The target was a four helix bundle protein from Roseibacillus: MAKGTQYELQERTYQFAVSVRRVLSEEDLPPVCWEDSKQLLRSSGSVGANYIEANDSLSQRDKIYRMRVARKEASESRHWARLLSQTLPASLRDEMATIEDEADQLARILTTIVKKLPPAE

The starting antibody Fv, numbered sequentially along each chain, was: VH: EVKLQESGPSLVKPSQTLSLTCSVTGDSVTSGIWSWIRQFPGNRLEYMGFVFLQGLTFYNPSLKSRISITRDTSKNQYYLDLNSVTTEDTAVYYCANDLSFYWGQGTTVTVSS VL: DIELTQSPATLSVTPGNSVSISCRASQSLEDDNGFQWLFWYQQKSHESPRLLIKYADKLASGIPSRFSGSGSGTDFTLSINSVETEDLAVYFCQQQESSPSTFGGGTKLEIK

Folding the sequences together gives this model.
Amino acid sequence: MAKGTQYELQERTYQFAVSVRRVLSEEDLPPVCWEDSKQLLRSSGSVGANYIEANDSLSQRDKIYRMRVARKEASESRHWARLLSQTLPASLRDEMATIEDEADQLARILTTIVKKLPPAE
Amino acid sequence: EVKLQESGPSLVKPSQTLSLTCSVTGDSVTSGIWSWIRQFPGNRLEYMGFVFLQGLTFYNPSLKSRISITRDTSKNQYYLDLNSVTTEDTAVYYCANDLSFYWGQGTTVTVSS
Amino acid sequence: DIELTQSPATLSVTPGNSVSISCRASQSLEDDNGFQWLFWYQQKSHESPRLLIKYADKLASGIPSRFSGSGSGTDFTLSINSVETEDLAVYFCQQQESSPSTFGGGTKLEIK
Repeated sequence: MAKGTQYELQERTYQFAVSVRRVLSEEDLPPVCWEDSKQLLRSSGSVGANYIEANDSLSQRDKIYRMRVARKEASESRHWARLLSQTLPASLRDEMATIEDEADQLARILTTIVKKLPPAE
Repeated sequence: EVKLQESGPSLVKPSQTLSLTCSVTGDSVTSGIWSWIRQFPGNRLEYMGFVFLQGLTFYNPSLKSRISITRDTSKNQYYLDLNSVTTEDTAVYYCANDLSFYWGQGTTVTVSS
Repeated sequence: DIELTQSPATLSVTPGNSVSISCRASQSLEDDNGFQWLFWYQQKSHESPRLLIKYADKLASGIPSRFSGSGSGTDFTLSINSVETEDLAVYFCQQQESSPSTFGGGTKLEIK
């Protein structure tokens, strides 16, 4: 991931989702992790999907809504990654902590964007 | 490597329009939040406004309708226009990105008769 | 507009000692997610500001670990542990909780 570049935020959200899938597929997971992993897979993919939808929106109202959803999904991804950091096999915990940190950074970036969007109307 | 570089006149007469260009390399002005910030003599910093996404803008109410921020995606540049300047607009003008926190070098603009 | 009040305005220190700079906001900089929208910059003479600390307590990339940030809500602190001569600069806080973004008045760090 390029250092802090904003040119590739869409690509950054894509690579975030890829990293989640890579880590969760490295080895068999204990049953306690199964539901949390499913949730992280869904939420991590949704960050970029909603960011793309926001960029393609034809109205200010839809753009704000989709950007807020992208932020929510990044925050939710942080939550699931934080839970998994406590329950994954020790061999995966450092990688999951990296995912948690990236989700946190994406949530902050997306919140900055939402804060700066003009109100609908 | 991301670089931002301000350019424009260093001297502007009162009542004229101050026009500055920010040239961006290593990133695209179509992505991100691209701002103008100025620093007055005595170090006080003032956030002037930004442009982002498909040309959406925000302007600091302190500048009211005097300010315009635009961009040219084909040149990968964005611009500041500040109308009806006075000596109080003498400052160092910076372009910056609010998401990556890169700042330009700054350009000094003096408003004087 | 959220006002940011920095103190002290000027600070003089012998290299090797530690310092703290305060930034107080007129309104909370904490959002609904618990994020603190306070940033710290260093500006050396004839240079543009350089980001030191993001979100109150996260060290920016490439910044030495002797810099740290703390605080929440309305009260924030930049700490420089074991000051070096290269740290001669003016330090600013910035808030991004409310538009327009605003800056503190700056703290000048002088080296004895």

All structures and binding outcomes described here were predicted by computation, not measured.

The first variant carried heavy I33->M + light F35->D, and the predicted verdict on binding was favorable. In CDR-L1, light F35 had rested against target A107 and R108, whereas the aspartate formed a salt bridge with R108, pairing a negative charge with the helix's positive one. In CDR-H1, heavy M33 kept the isoleucine's contact with target K116 but gave up I113. The salt bridge was a plausible source of the gain, although neither substitution was tested alone. This variant became the incumbent, the design on which the next was built.

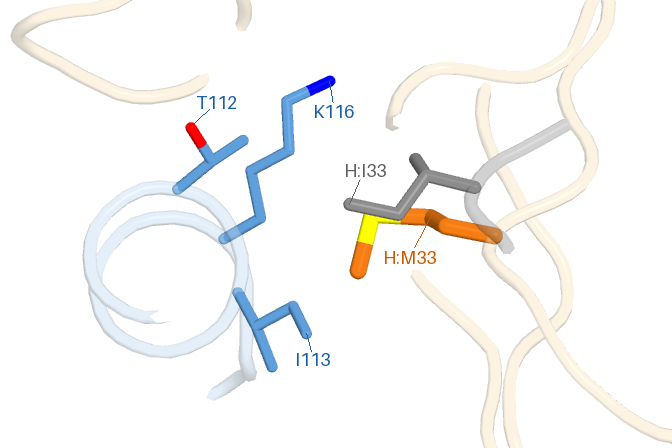
Heavy I33->M beside target T112, I113 and K116, with the old side chain in gray, the new one in orange and target residues in blue. Dashes in these pictures mark polar contacts in a single prediction; the description keeps to bonds found in a majority of the models.

With heavy D98->G in place, the antibody was expected to bind far worse. This CDR-H3 aspartate had lain against target K116 and formed a salt bridge with it. Glycine offered neither charge nor side chain, and the complex could no longer be modelled with confidence. The charge pair may have been an anchor, though glycine could also have loosened the loop. The incumbent stayed.

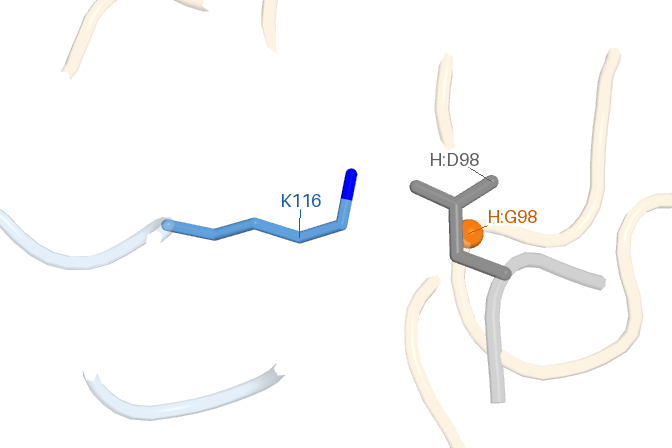
Heavy D98->G beside target K116.

In the modelled complex, the heavy Q54->S variant bound less favorably than the incumbent and was set aside. The CDR-H2 glutamine had hydrogen-bonded to the backbone of target N55. Serine kept such a bond and added others, to N55 through its own backbone and to target K63. Elsewhere, light K58 moved off target R108. The contacts did not readily explain the decline, and extra hydrogen bonds evidently did not guarantee a better prediction.

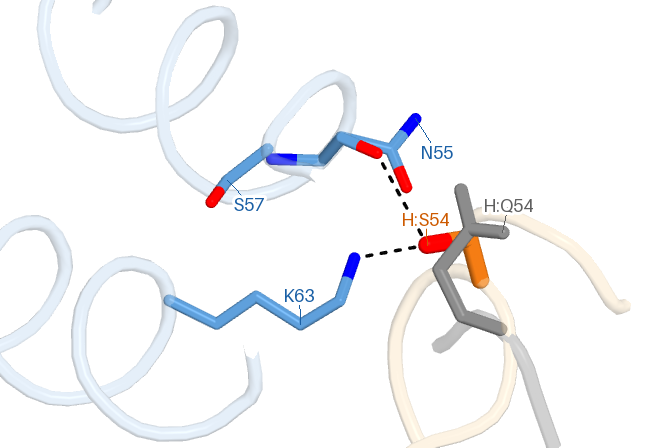
Heavy Q54->S beside target N55, S57 and K63.

For heavy F58->Y, the predicted verdict was neutral. Both rings only grazed target K116 and P118 from CDR-H2, so the added hydroxyl probably had little to act on. Heavy D27 lost contact with target Y7 at no evident cost. The incumbent kept its phenylalanine.

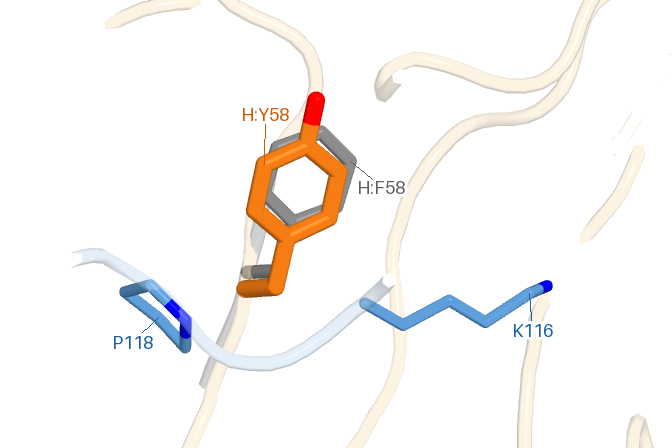
Heavy F58->Y beside target K116 and P118.

Given heavy F52->L, the antibody was predicted to bind worse. From CDR-H2, the phenylalanine had covered a hydrophobic patch made of target M67, I113 and L117, of which leucine reached only I113. Heavy L53 picked up target A54 and M67, while heavy Q54 lost its hydrogen bond to the target N55 backbone. Leucine was apparently too small to span the patch, and it was not retained.

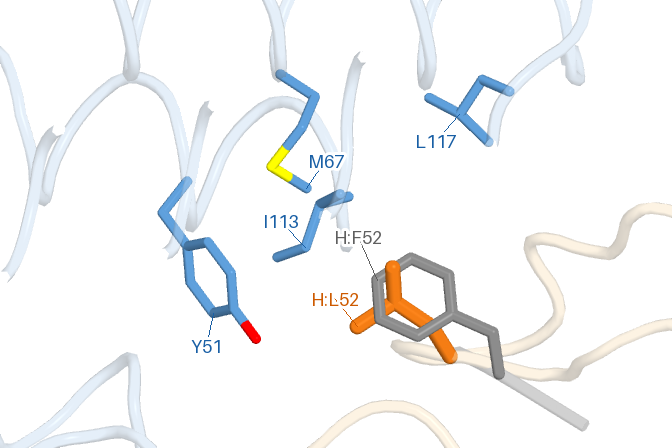
Heavy F52->L beside target Y51, M67, I113 and L117.

The light W37->E variant was computed to bind far more favorably than the incumbent. The CDR-L1 tryptophan had lain across target T111, T112 and K115. Glutamate touched only T112 but hydrogen-bonded to it, and light D31 came into contact with T111. Across the interface, heavy Q54 traded its bond to the target N55 backbone for one from its own backbone to target K63. A hydrogen-bond acceptor seemed to suit this polar, lysine- and arginine-rich stretch of helix better than a bulky ring. The variant became the new incumbent.

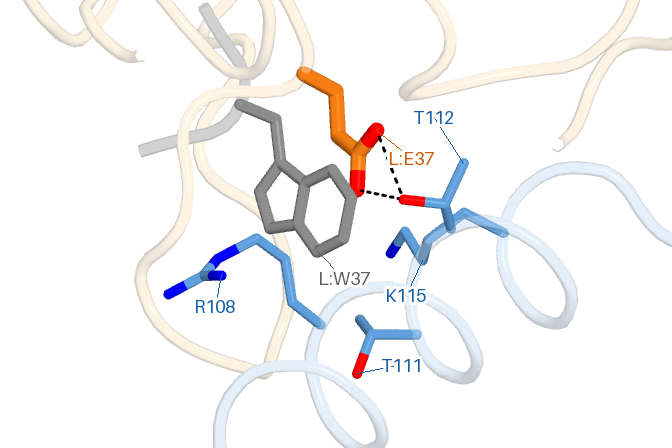
Light W37->E beside target R108, T111, T112 and K115.

For heavy F52->A, the computed verdict was strongly unfavorable. A methyl group replaced the ring that had covered target M67, I113 and L117, and no reliable binding arrangement emerged. Together with the milder loss for leucine, this suggested that the patch needed a large hydrophobic side chain. The incumbent was unchanged.

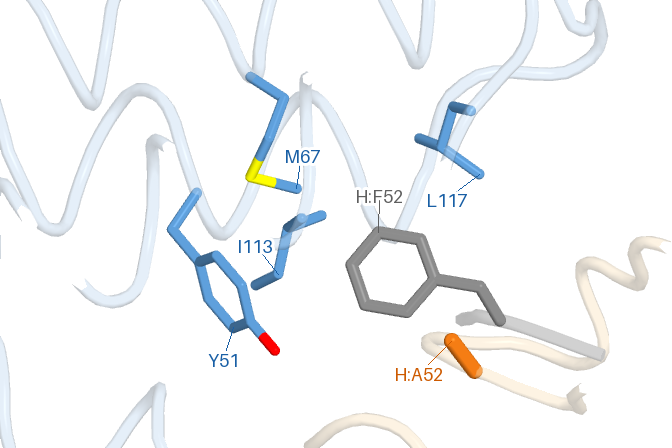
Heavy F52->A beside target Y51, M67, I113 and L117.

With heavy F52->Y + heavy D98->G, the antibody was expected to bind far worse, and its placement on the target was uncertain. Tyrosine added a hydroxyl to the ring that had faced target M67, I113 and L117, while glycine removed the salt bridge partner of target K116. Because the glycine alone had already produced a similar result, the variant revealed little about tyrosine. Neither substitution was kept.

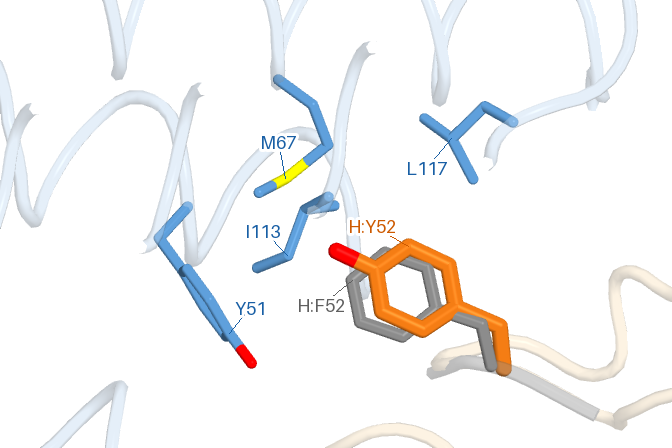
Heavy F52->Y, laid onto the earlier design's pose, beside target Y51, M67, I113 and L117.

In the model, the light N33->D variant bound far less favorably than the incumbent and was dropped. The CDR-L1 asparagine had hydrogen-bonded to target R78 and touched T111. Aspartate left R78, forming a salt bridge with target R71 and a hydrogen bond with T111. Meanwhile, CDR-H2 lost contacts with target A54 and L117 and a hydrogen bond to K63, though other contacts formed. One possibility was that further negative charge in an already acidic loop pulled the antibody into a poorer fit, despite the new salt bridge.

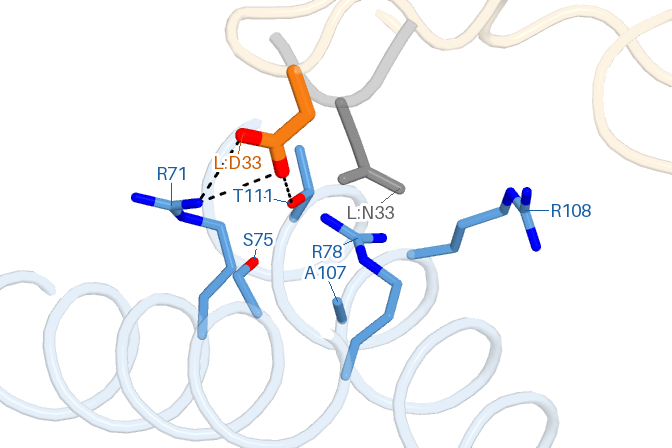
Light N33->D beside target R71, S75, R78, A107, R108 and T111.

For heavy G32->R, the predicted verdict was strongly unfavorable. The CDR-H1 glycine had only brushed target Y51, and arginine merely skimmed target E8, forming no salt bridge. These contacts did not account for so large a loss. The loop may have needed glycine's small size or backbone freedom, and the incumbent retained it.

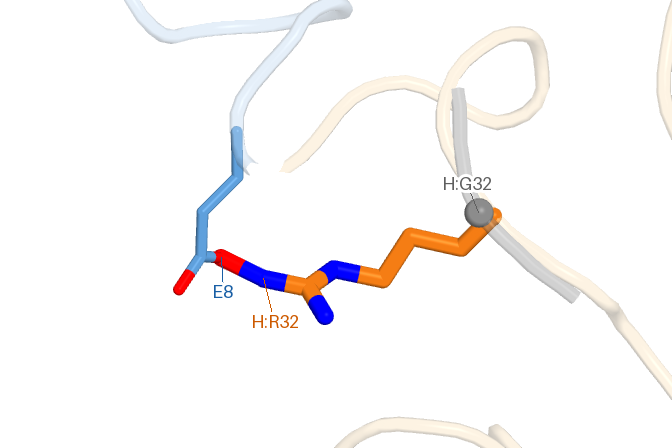
Heavy G32->R beside target E8.

With light Q96->N in place, the antibody was expected to bind better. In CDR-L3, both amides pressed against target T112 and K116 and hydrogen-bonded to K116. New contacts appeared elsewhere: light Y55 with target T112, heavy F58 with target P118, and heavy D27 with target Y7. Shortening the side chain by one methylene may have let the surfaces settle closer while preserving the hydrogen bond. This variant took over as the incumbent.

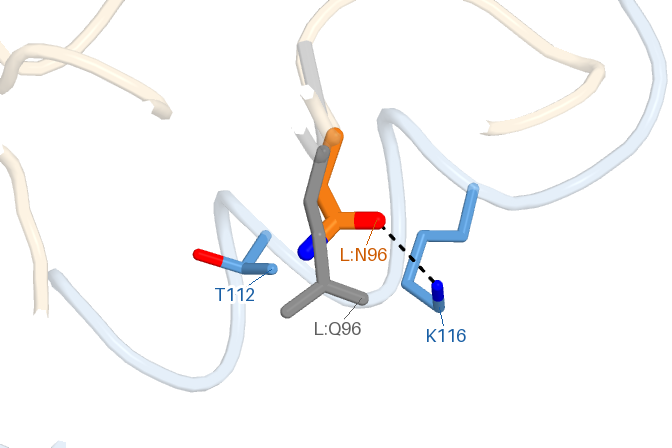
Light Q96->N beside target T112 and K116.

The heavy L99->F + light D35->E variant was computed to bind far less favorably than the incumbent, and the prediction did not settle on a trustworthy complex. In CDR-H3, heavy L99 had sat against target I113, while light D35 had formed the salt bridge with target R108. Both substitutions kept the general chemistry but enlarged the side chain, so crowding or a misplaced charge could have been responsible. Their effects could not be separated, and both were discarded.

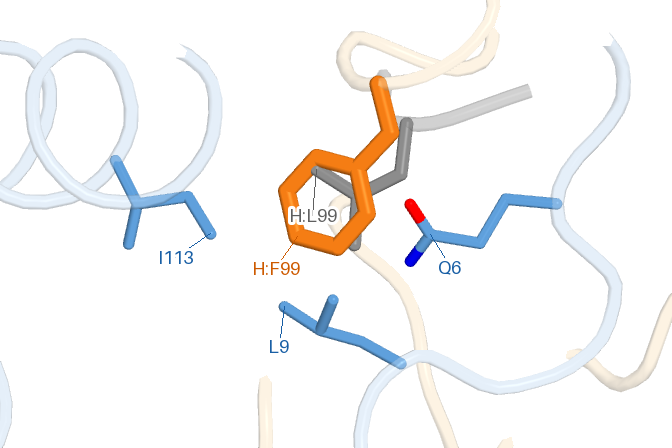
Heavy L99->F beside target Q6, L9 and I113.

For heavy T57->A, the modelled verdict was strongly unfavorable. The CDR-H2 threonine had hydrogen-bonded to target Q60 through its backbone, whereas alanine made no lasting contact. Heavy Q54 also lost the bonds from its backbone to target N55 and K63, although it regained one to the N55 backbone, and heavy L53 left target M67. Since alanine has the same backbone groups, the threonine side chain had probably helped hold the loop in shape. The incumbent stood.

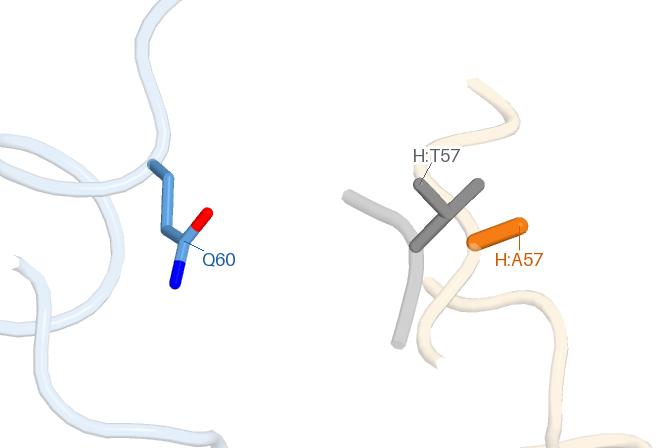
Heavy T57->A beside target Q60.

With heavy Q54->T + light S98->T, the antibody was predicted to bind far worse. Heavy T54 touched target A54 and N55 and kept the backbone hydrogen bond to K63, but lost the one to N55. Its neighbor, heavy L53, came away from all three residues. In CDR-L3, serine and threonine alike only grazed target K115. Disturbance of CDR-H2 was the likelier cause, consistent with the earlier loss when serine replaced this glutamine, but neither substitution was isolated. The pair was not adopted.

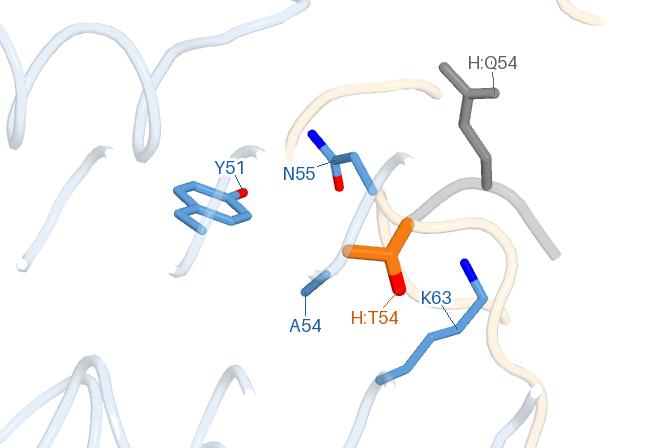
Heavy Q54->T beside target Y51, A54, N55 and K63.

The best design overall carried heavy I33->M + light F35->D + light W37->E + light Q96->N. It had a confidently modelled interface and was predicted to bind far better than the starting antibody.

Its sequence was: VH: EVKLQESGPSLVKPSQTLSLTCSVTGDSVTSGMWSWIRQFPGNRLEYMGFVFLQGLTFYNPSLKSRISITRDTSKNQYYLDLNSVTTEDTAVYYCANDLSFYWGQGTTVTVSS VL: DIELTQSPATLSVTPGNSVSISCRASQSLEDDNGDQELFWYQQKSHESPRLLIKYADKLASGIPSRFSGSGSGTDFTLSINSVETEDLAVYFCQQNESSPSTFGGGTKLEIK

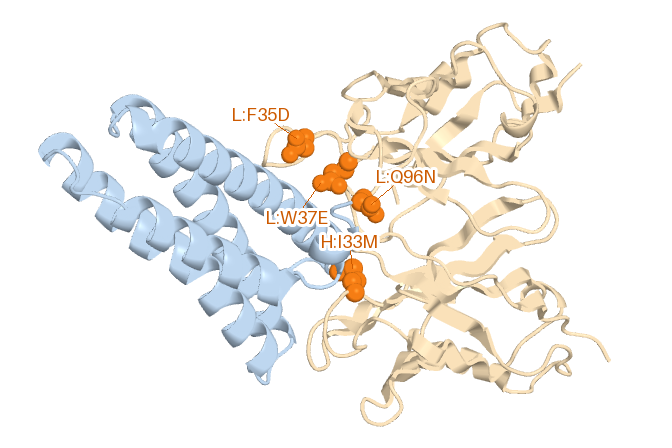
The final complex, with the target in pale blue, the binder in pale orange and side chains that differ from the start as orange spheres.

Along the target helix from R108 to K116, the predictions favored well-placed acidic and polar side chains. Heavy D98 paired with target K116, where light N96 also supplied a short hydrogen-bonding amide. Light E37 hydrogen-bonded to target T112, light D35 paired with target R108, and light D32 and E97 paired with target K115. Light position 33, facing target R78, fared better as a neutral amide than as an acid.

At the hydrophobic patch of target M67, I113 and L117, the predictions favored a large aromatic ring at heavy 52, with heavy L53 and L99 making flanking contacts. Heavy Q54 and T57 supplied backbone hydrogen bonds to target N55, K63 and Q60, and glutamine and threonine remained the preferred residues there. Heavy 58, at the edge, accepted either phenylalanine or tyrosine.

The predictions argued against shrinking heavy F52, Q54 or T57, replacing heavy D98 with glycine, putting arginine at heavy 32, keeping tryptophan at light 37, or enlarging heavy L99 and light D35 together. A new salt bridge or hydrogen bond appeared to help only when it suited the fit of the whole interface.